# Refining a nanobody against a PIN domain-containing protein from Nitrospirota

Target: MPASAKASWPPISRIRKRKKPMKMLILDSYALLCLFDKKRKAEKDAVMKYLEDAGRGKIKLYISKINEGEVFYKLYKYFGEEIATGFRADLKRGMFPLHVVSVNDKRVDDASVIKAKYPVSYADAFCIELAKDMNLPVVTGDPEFASVRELITVQPLVD

Starting nanobody (numbered sequentially along the chain): QVQLQESGGGLVQPGGSLRLSCAASGFTVSDVVMRWYRQAPGEEREFVAFIIPIGDRINYADSVKGRFTISRDNGKNTLYLQMNSLKPEDTAVYFCVAMLGFGDTSWGQGTQVTVSS

Predicted structure:
């Protein structure tokens, strides 16, 4: 009988607890918009810290494409087309360490159920759906998310 | 308490150079979108350049690309506009603009640049 059938299993180094669980978090549009608002200095600094940590590979950050679209149209309306298109281009080029998650039919179906059951905007329902699907916390300062604490973990941007 | 003070304007010959400065107080220039605008007599305000703090994205109006450079010095909390190869059509009042939030924009008083032989 071959006694070497993965006996002692591949080198202990592979299972030697070198890998820490990668912390993964979802941002909503509120969080990203804080980057552009001087009056939200503490929240802006918190978002910058998350982005720095993600850029160093310590965490992973996600946002629904729907919430990315909200950031875009707010920037376009208040800061102009050049800034909005530039920000979107920077996301696509990886200048921000933030993964934009696409929307498919299943996400729309699931988000619509969330919208029907909770007093949240339709756009927030997509953020909530993503958090539920990925089993990840949302980091935000938007008080609307208080209504969904039974569904998902919500972390405040500042304590 | 938000204040923007432009300086460095003046009279210069065509082909010359000027550096405009915008000293800021009440906020940190590296935290907000900063812009330069200009307005010639009888004309609408014209975009010149902006710098976005996130990713340090810079953009210029086509009329000034390759001749003007926007920059900032965070230690001095100051925005700059280096203007080279100046032309008579660059004659205008130049404004430093801070976009502090949604619907919260602050303008300096402006500094005159005159390009004339």
């Amino acid at each position: 009988m071959p006694a070497s059938a993965k006996a002692s299993w591949p080198p202990i180094s592979r299972i030697r607890k070198r890998k820490k669980p990668m912390k993964m978090l979802i941002l909503d549009s509120y969080a990203l918009l804080c980057l552009f608002d001087k009056k939200r200095k503490a929240e802006k600094d918190a978002v910058m810290k998350y982005l720095e940590d993600a850029g160093r590979g310590k965490i992973k950050l996600y946002i629904s494409k729907i919430n990315e679209g909200e950031v875009f149209y707010k920037l376009y309306k208040y800061f102009g087309e050049e800034i909005a298109t530039g920000f979107r281009a920077d996301l696509k080029r990886g200048m921000f360490p933030l993964h934009v998650v696409s929307v498919n039919d299943k996400r729309v179906d699931d988000a619509s159920v969330i919208k029907a059951k909770y007093p949240v905007s339709y756009a927030d329902a997509f953020c909530i759906e993503l958090a539920k699907d990925m089993n990840l916390p949302v980091v935000t300062g938007d008080p609307e998310f208080a209504s969904v604490r039974e569904l998902i973990t919500v972390q405040p941007l500042v304590d | 308490q938000v204040q923007l003070q432009e300086s460095g304007g003046g009279l210069v010959q065509p082909g010359g150079s000027l550096r405009l400065s915008c000293a800021a107080s009440g906020f940190t220039v590296s935290d907000v979108v900063m812009r330069w605008y200009r307005q010639a007599p009888g004309e609408e305000r014209e975009f010149v350049a902006f710098i976005i703090p996130i990713g340090d994205r810079i953009n210029y109006a086509d009329s000034v690309k390759g001749r003007f450079t926007i920059s900032r010095d965070n230690g001095k909390n100051t925005l700059y506009l280096q203007m080279n190869s100046l032309k008579p059509e660059d004659t205008a009042v130049y404004f430093c603009v801070a976009m502090l939030g949604f619907g919260d924009t602050s303008w300096g008083q402006g500094t005159q640049v005159t390009v004339s032989s």

Nothing here was measured experimentally; all structures and binding effects are computational predictions.

## Round 1

V33L/G101L changed the binder's V33, which rested against target F36, F79 and I83, and G101, which grazed target F36, D37 and F79. The pair was expected to weaken binding, so the starting design stayed. No reliable pose emerged, though crowding by either larger side chain was plausible.

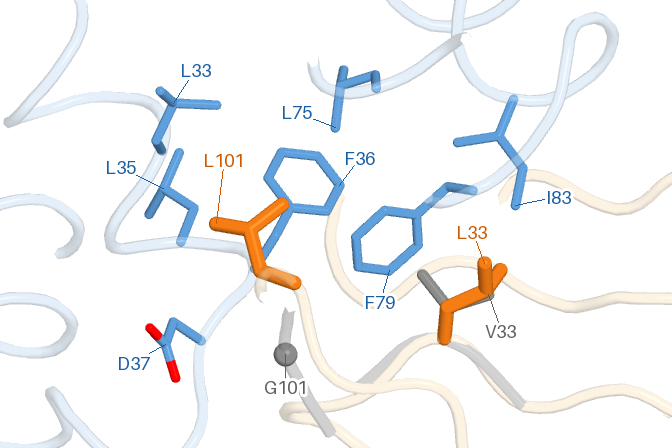
V33L/G101L near target F36, D37, F79 and I83, with old side chains gray, new ones orange and target residues blue. Dashes in these pictures mark polar contacts in a single prediction; the text follows the consensus of the predictions, so the two can differ.

## Round 2

F102I/G103S altered the CDR3 loop, where F102 nestled among target L33, F36, K74, L75, Y78 and F79, and G103 brushed Y78. The variant underperformed the starting design in prediction and could not be placed with confidence. Isoleucine may have filled this largely aromatic pocket poorly, although the serine could also have contributed.

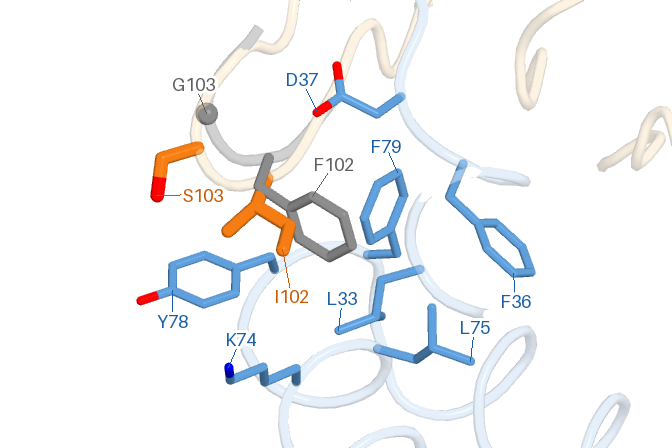
F102I/G103S with target L33, F36, K74, L75, Y78 and F79.

## Round 3

V33I/T105G enlarged the valine lying against target F36, F79 and I83 and removed a threonine with no lasting target contact. Predicted affinity fell. Without a dependable pose, the loss could not be assigned to either change.

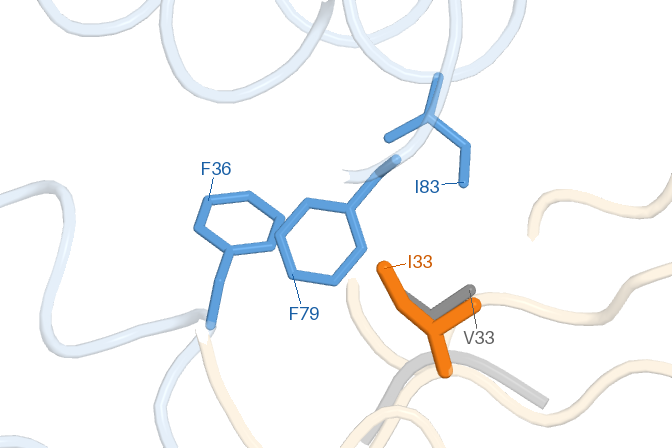
V33I beside target F36, F79 and I83.

## Round 4

F27Y/F102L changed the binder rings that lay against target K38 and in the pocket around target Y78, respectively. The modelled binder held the target less firmly, and the starting design remained. The pose was uncertain, but leucine, like isoleucine, lacks the broad, flat face that the pocket may need.

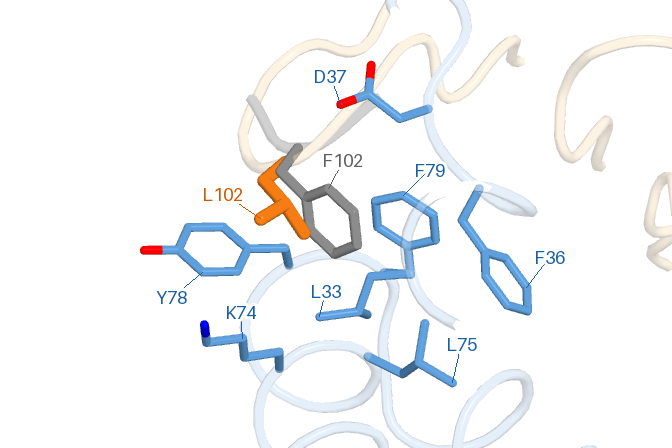
F102L among target L33, F36, K74, L75, Y78 and F79.

## Round 5

F50E/I54F altered CDR2, where F50 contacted target E82 and I83, and I54 contacted target L35, F36 and F96. There was reason to expect stronger binding, and this became the best design so far. The binder's E50 still met I83 but put a negative charge near target E82, while F54 moved against target M48. Since like charges repel, the new ring seemed the likelier benefit, though the contacts did not clearly explain the gain.

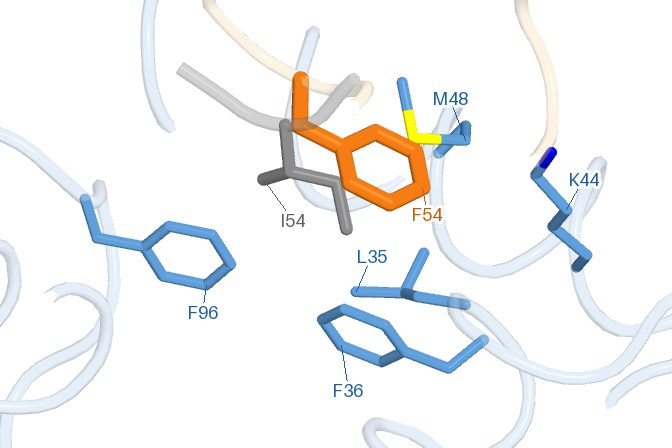
I54F with target L35, F36, K44, M48 and F96.

## Round 6

G26R/G101A gave side chains to two binder glycines, the first skimming target K38 and the second target F36, D37 and F79. Predicted performance fell far below the best design so far, with no trustworthy pose. Arginine might have been repelled by K38, or alanine might have restricted a backbone shape that glycine allowed.

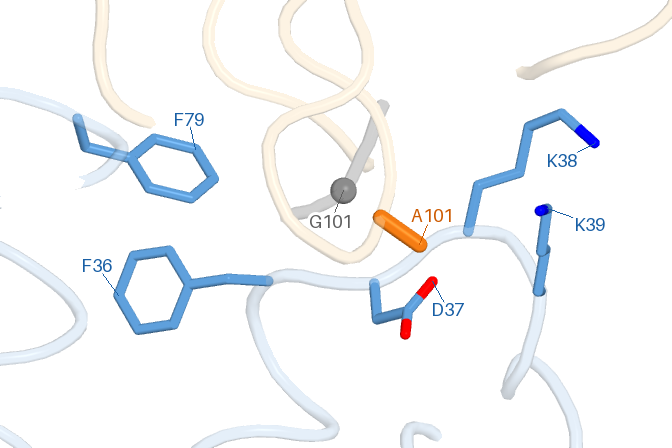
G101A near target F36, D37, K38, K39 and F79.

## Round 7

F54V/L100F shrank the ring touching target M48 and enlarged L100, which lay against target K38 and shared a backbone hydrogen bond with it. The calculations showed a large loss in affinity, and the round 5 design stayed. No pose was secure; valine may have offered too little surface, or phenylalanine may have disturbed CDR3.

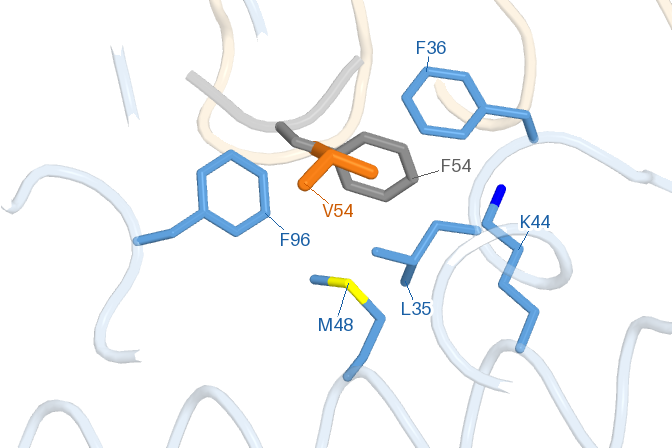
F54V with target L35, F36, K44, M48 and F96.

## Round 8

V33I/P53F changed the valine now touching target F79 and I83, along with a proline that made no steady contact. The binder was predicted to hold the target more firmly, and both changes were kept.

The binder's I33 also reached target F36, and F53 settled against target L35, F36 and K44. Binder F54 left M48 for target F87, and R57 gained a hydrogen bond to the backbone of target G86. Meanwhile, binder D31 lost its salt bridge to target K44, and F102 lost touch with target L75. Added hydrophobic contact around F36 probably outweighed these losses. V33I had also appeared in round 3, so its value may depend on the changes around it.

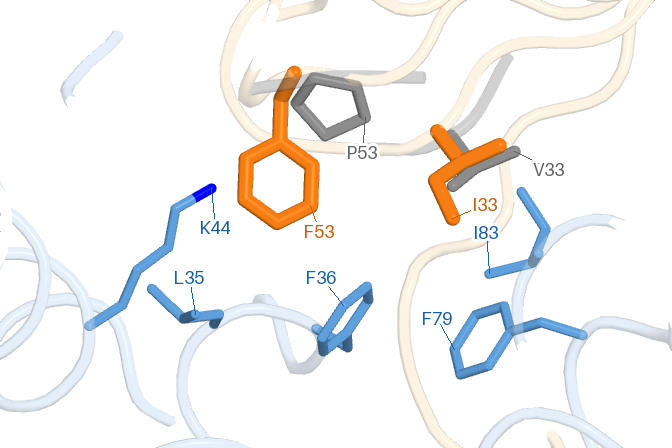
V33I/P53F with target L35, F36, K44, F79 and I83.

## Round 9

I33L/G103D changed the isoleucine against target F36, F79 and I83 and the glycine just touching target Y78. Weaker binding was expected, and neither change was kept. The binder's L33 no longer reached F36, D103 still only grazed Y78, and F102 lost a contact with target D37. Leucine branches farther from the backbone than valine or isoleucine, which may suit this spot less well, as round 1 also suggested.

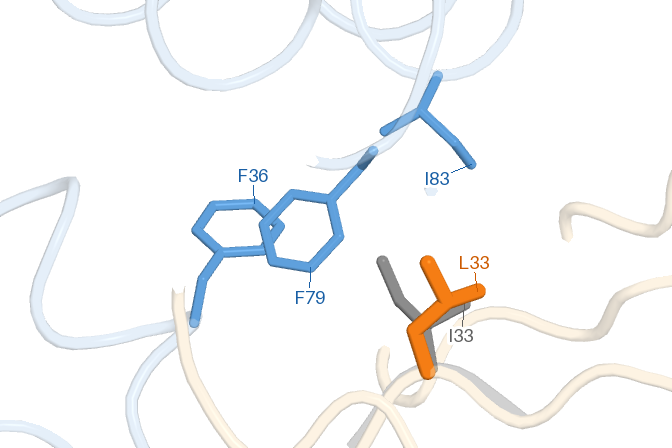
I33L beside target F36, F79 and I83.

## Round 10

R35K/I52V changed R35, which hydrogen-bonded to the backbone of target F79, and I52, which leaned on target I83. The variant roughly matched the best design so far in prediction and did not replace it. Lysine preserved the hydrogen bond, while valine scarcely reached I83, suggesting that close packing at binder position 52 was dispensable.

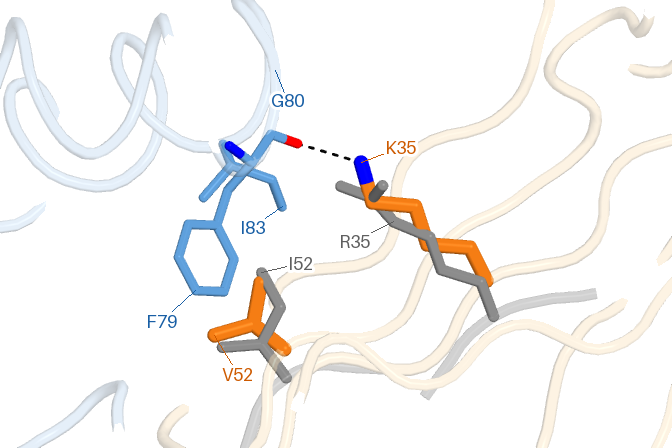
R35K/I52V with target F79, G80 and I83.

## Round 11

E50D/I52N changed two binder residues that both rested on target I83. Computed affinity dropped sharply relative to the best design so far. Short polar groups together beside a hydrophobic residue may have been costly, but no convincing pose was available to support this.

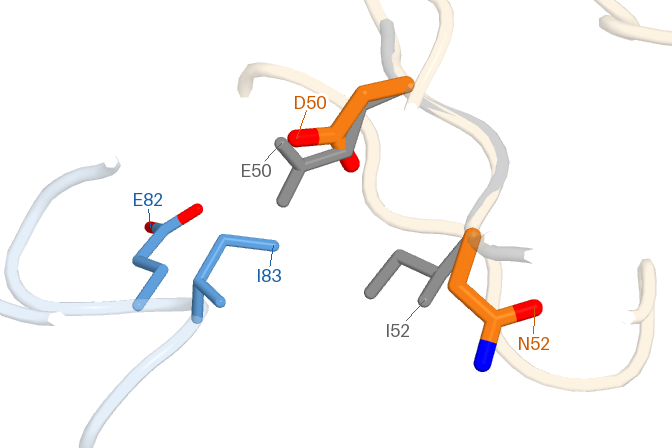
E50D/I52N near target E82 and I83.

## Round 12

I52S/I58T replaced the isoleucine against target I83 and another with no consistent target contact. The modelled binder gripped more firmly and became the best design so far. Its S52 only brushed I83, T58 still made no steady contact, and F54 now packed against I83. The small serine may have made room for that ring, although the threonine's effect was not separated out.

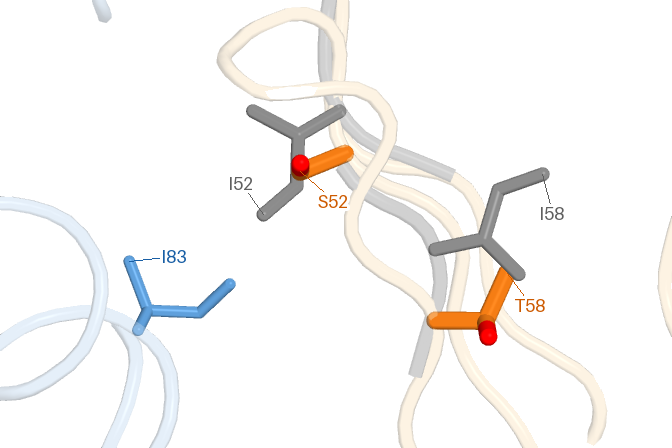
I52S/I58T with target I83.

## Round 13

G26Y/F54W enlarged the glycine grazing target K38 and the ring lying among target F36, I83, F87 and F96. There was reason to expect tighter binding, and both changes were carried forward. The binder's Y26 hardly touched K38, whereas W54 kept the hydrophobic contacts and added packing and a hydrogen bond with target D90. Tryptophan was the likelier contributor, since it pairs a broad ring with an NH group suited to an acidic neighbour.

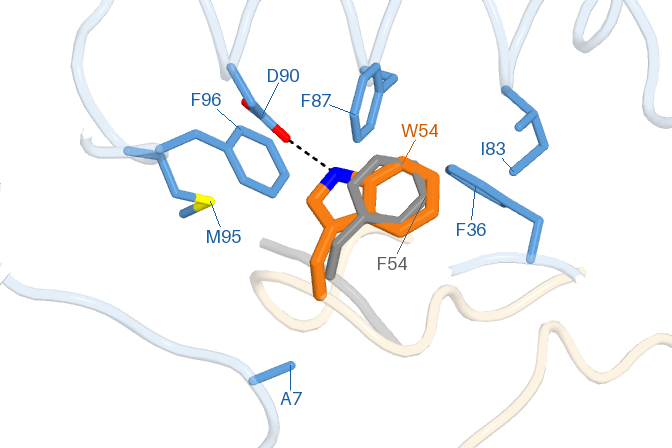
F54W among target F36, I83, F87, D90 and F96.

## Round 14

G101P/F102N changed the glycine skimming target F36, D37 and F79 and the ring held by target L33, F36, D37, K74, Y78 and F79. The pair was predicted to underperform the best design so far by a wide margin, and its pose was unresolved. Proline constrains the backbone and asparagine is small and polar, so either could have unseated the loop.

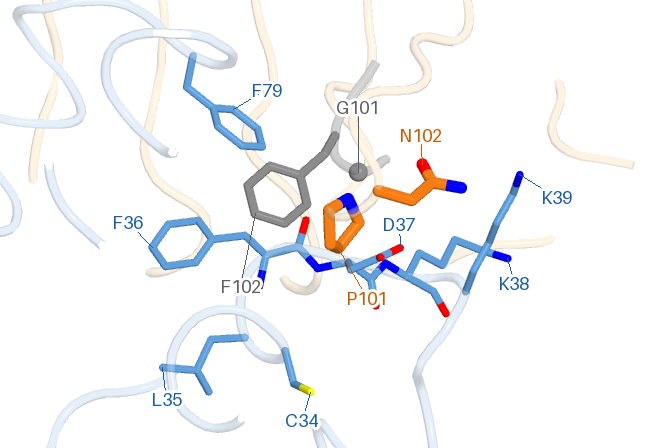
G101P/F102N near target F36, D37, K38 and F79.

## Round 15

Y26R/G101N changed binder residues in light contact with target K38 and with target F36, D37 and F79, respectively. A large loss in affinity was predicted. The binder's R26 barely reached K38, and D31 gained packing against target K44. Binder N101 pressed on target D37 while F102 lost that contact, hinting that a side chain at 101 displaces its neighbour. As in round 6, arginine near K38 could also have been responsible.

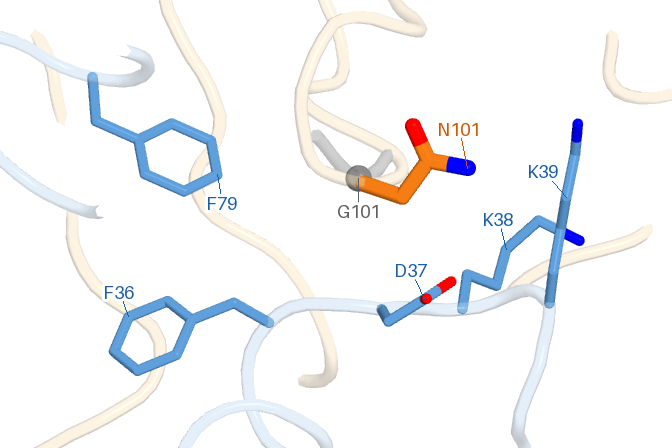
G101N near target F36, D37, K38, K39 and F79.

## Round 16

Y26A/D104F replaced the tyrosine brushing target K38 and the aspartate forming a salt bridge with target K39. The binder was computed to hold the target far less firmly, so the round 13 design stayed. The pose was unreliable, but phenylalanine cannot pair with lysine's charge, making the lost salt bridge a plausible cause.

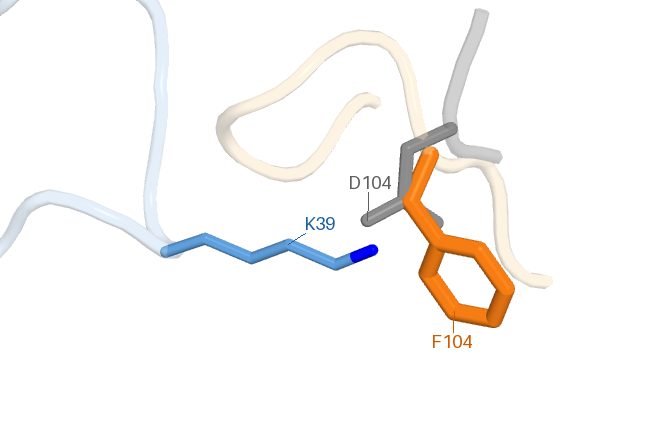
D104F beside target K39.

## Round 17

L100F/F102I changed the leucine that packed and hydrogen-bonded with target K38, and the ring in the pocket around target Y78. Much weaker binding was expected, and the pair was dropped. The binder's F100 kept both interactions with K38 and D104 gained packing on target K39, but I102 retained only Y78. The poorly filled pocket was the likeliest cause, consistent with the other replacements of F102.

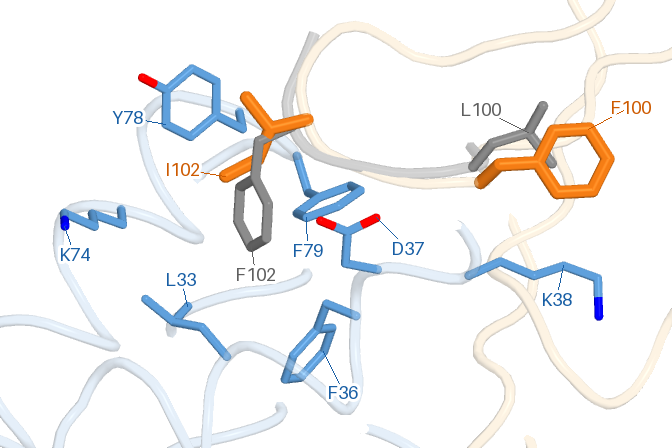
L100F/F102I with target L33, F36, K38, K74, Y78 and F79.

## Round 18

E50D/G55L shortened the glutamate resting on target I83 and enlarged a glycine that skimmed target M95. The variant outperformed the best design so far in prediction, and both changes were kept. The binder's D50 barely met I83, while L55 packed against target S8, W9, D90 and M95. Binder F53 and W54 also gained contact with W9, and F53 formed a backbone hydrogen bond to it. Engaging this loop near the target's N-terminus probably drove the gain, though leucine was not tried alone.

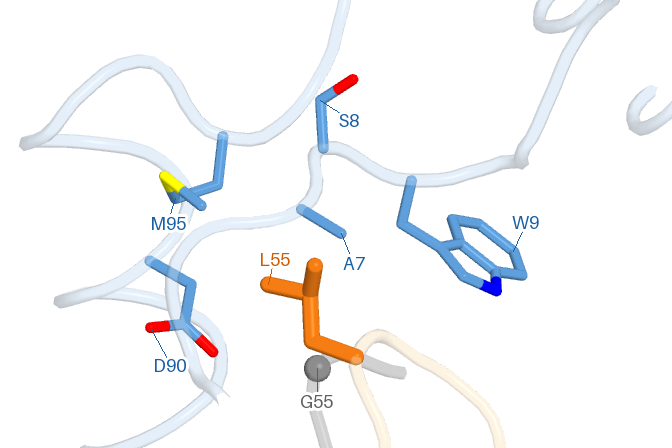
G55L with target S8, W9, D90 and M95.

## What the predictions favor

The round 18 design was best overall, with a confidently modelled interface and far better predicted binding than the start. It carried G26Y/V33I/F50D/I52S/P53F/I54W/G55L/I58T.

Final nanobody: QVQLQESGGGLVQPGGSLRLSCAASYFTVSDVIMRWYRQAPGEEREFVADISFWLDRTNYADSVKGRFTISRDNGKNTLYLQMNSLKPEDTAVYFCVAMLGFGDTSWGQGTQVTVSS

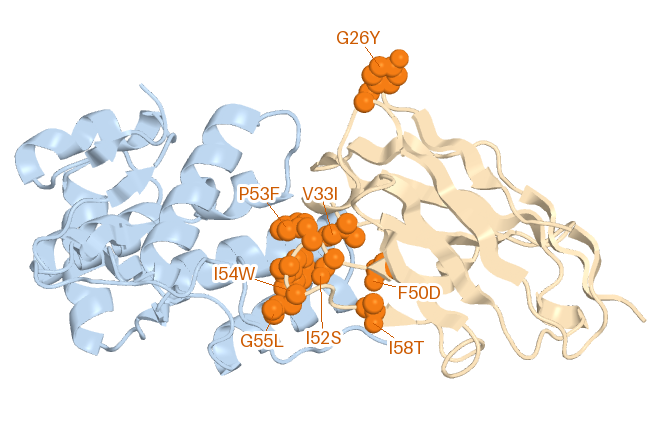
The whole final complex, with the target pale blue, the binder pale orange and side chains that differ from the start as orange spheres.

Because changes came in pairs, preferences at single positions remain inferences. The predictions favor large hydrophobic side chains in CDR2: the binder's F53 against target W9, L35 and F36, W54 among target F36, I83, F87 and F96 with a hydrogen bond to D90, and L55 against target W9 and M95. Small serine suited binder position 52, and beta-branched isoleucine at 33 covered target F36, F79 and I83.

In CDR3, they favor keeping the aromatic F102 in the pocket around target Y78 and F79, glycine at 101, M99 against target F79, and L100 against target K38. Polar support came from the binder's D104 pairing with target K39, R57 pairing with target D90, and D31 hydrogen-bonding with target K44. At binder position 35, either arginine or lysine reached the backbone of target F79.

The predictions argue against replacing the binder's G101, F102 or D104. More tentatively, they disfavor leucine at 33, valine at 54, phenylalanine at 100, serine or aspartate at 103, and arginine at 26 beside target K38.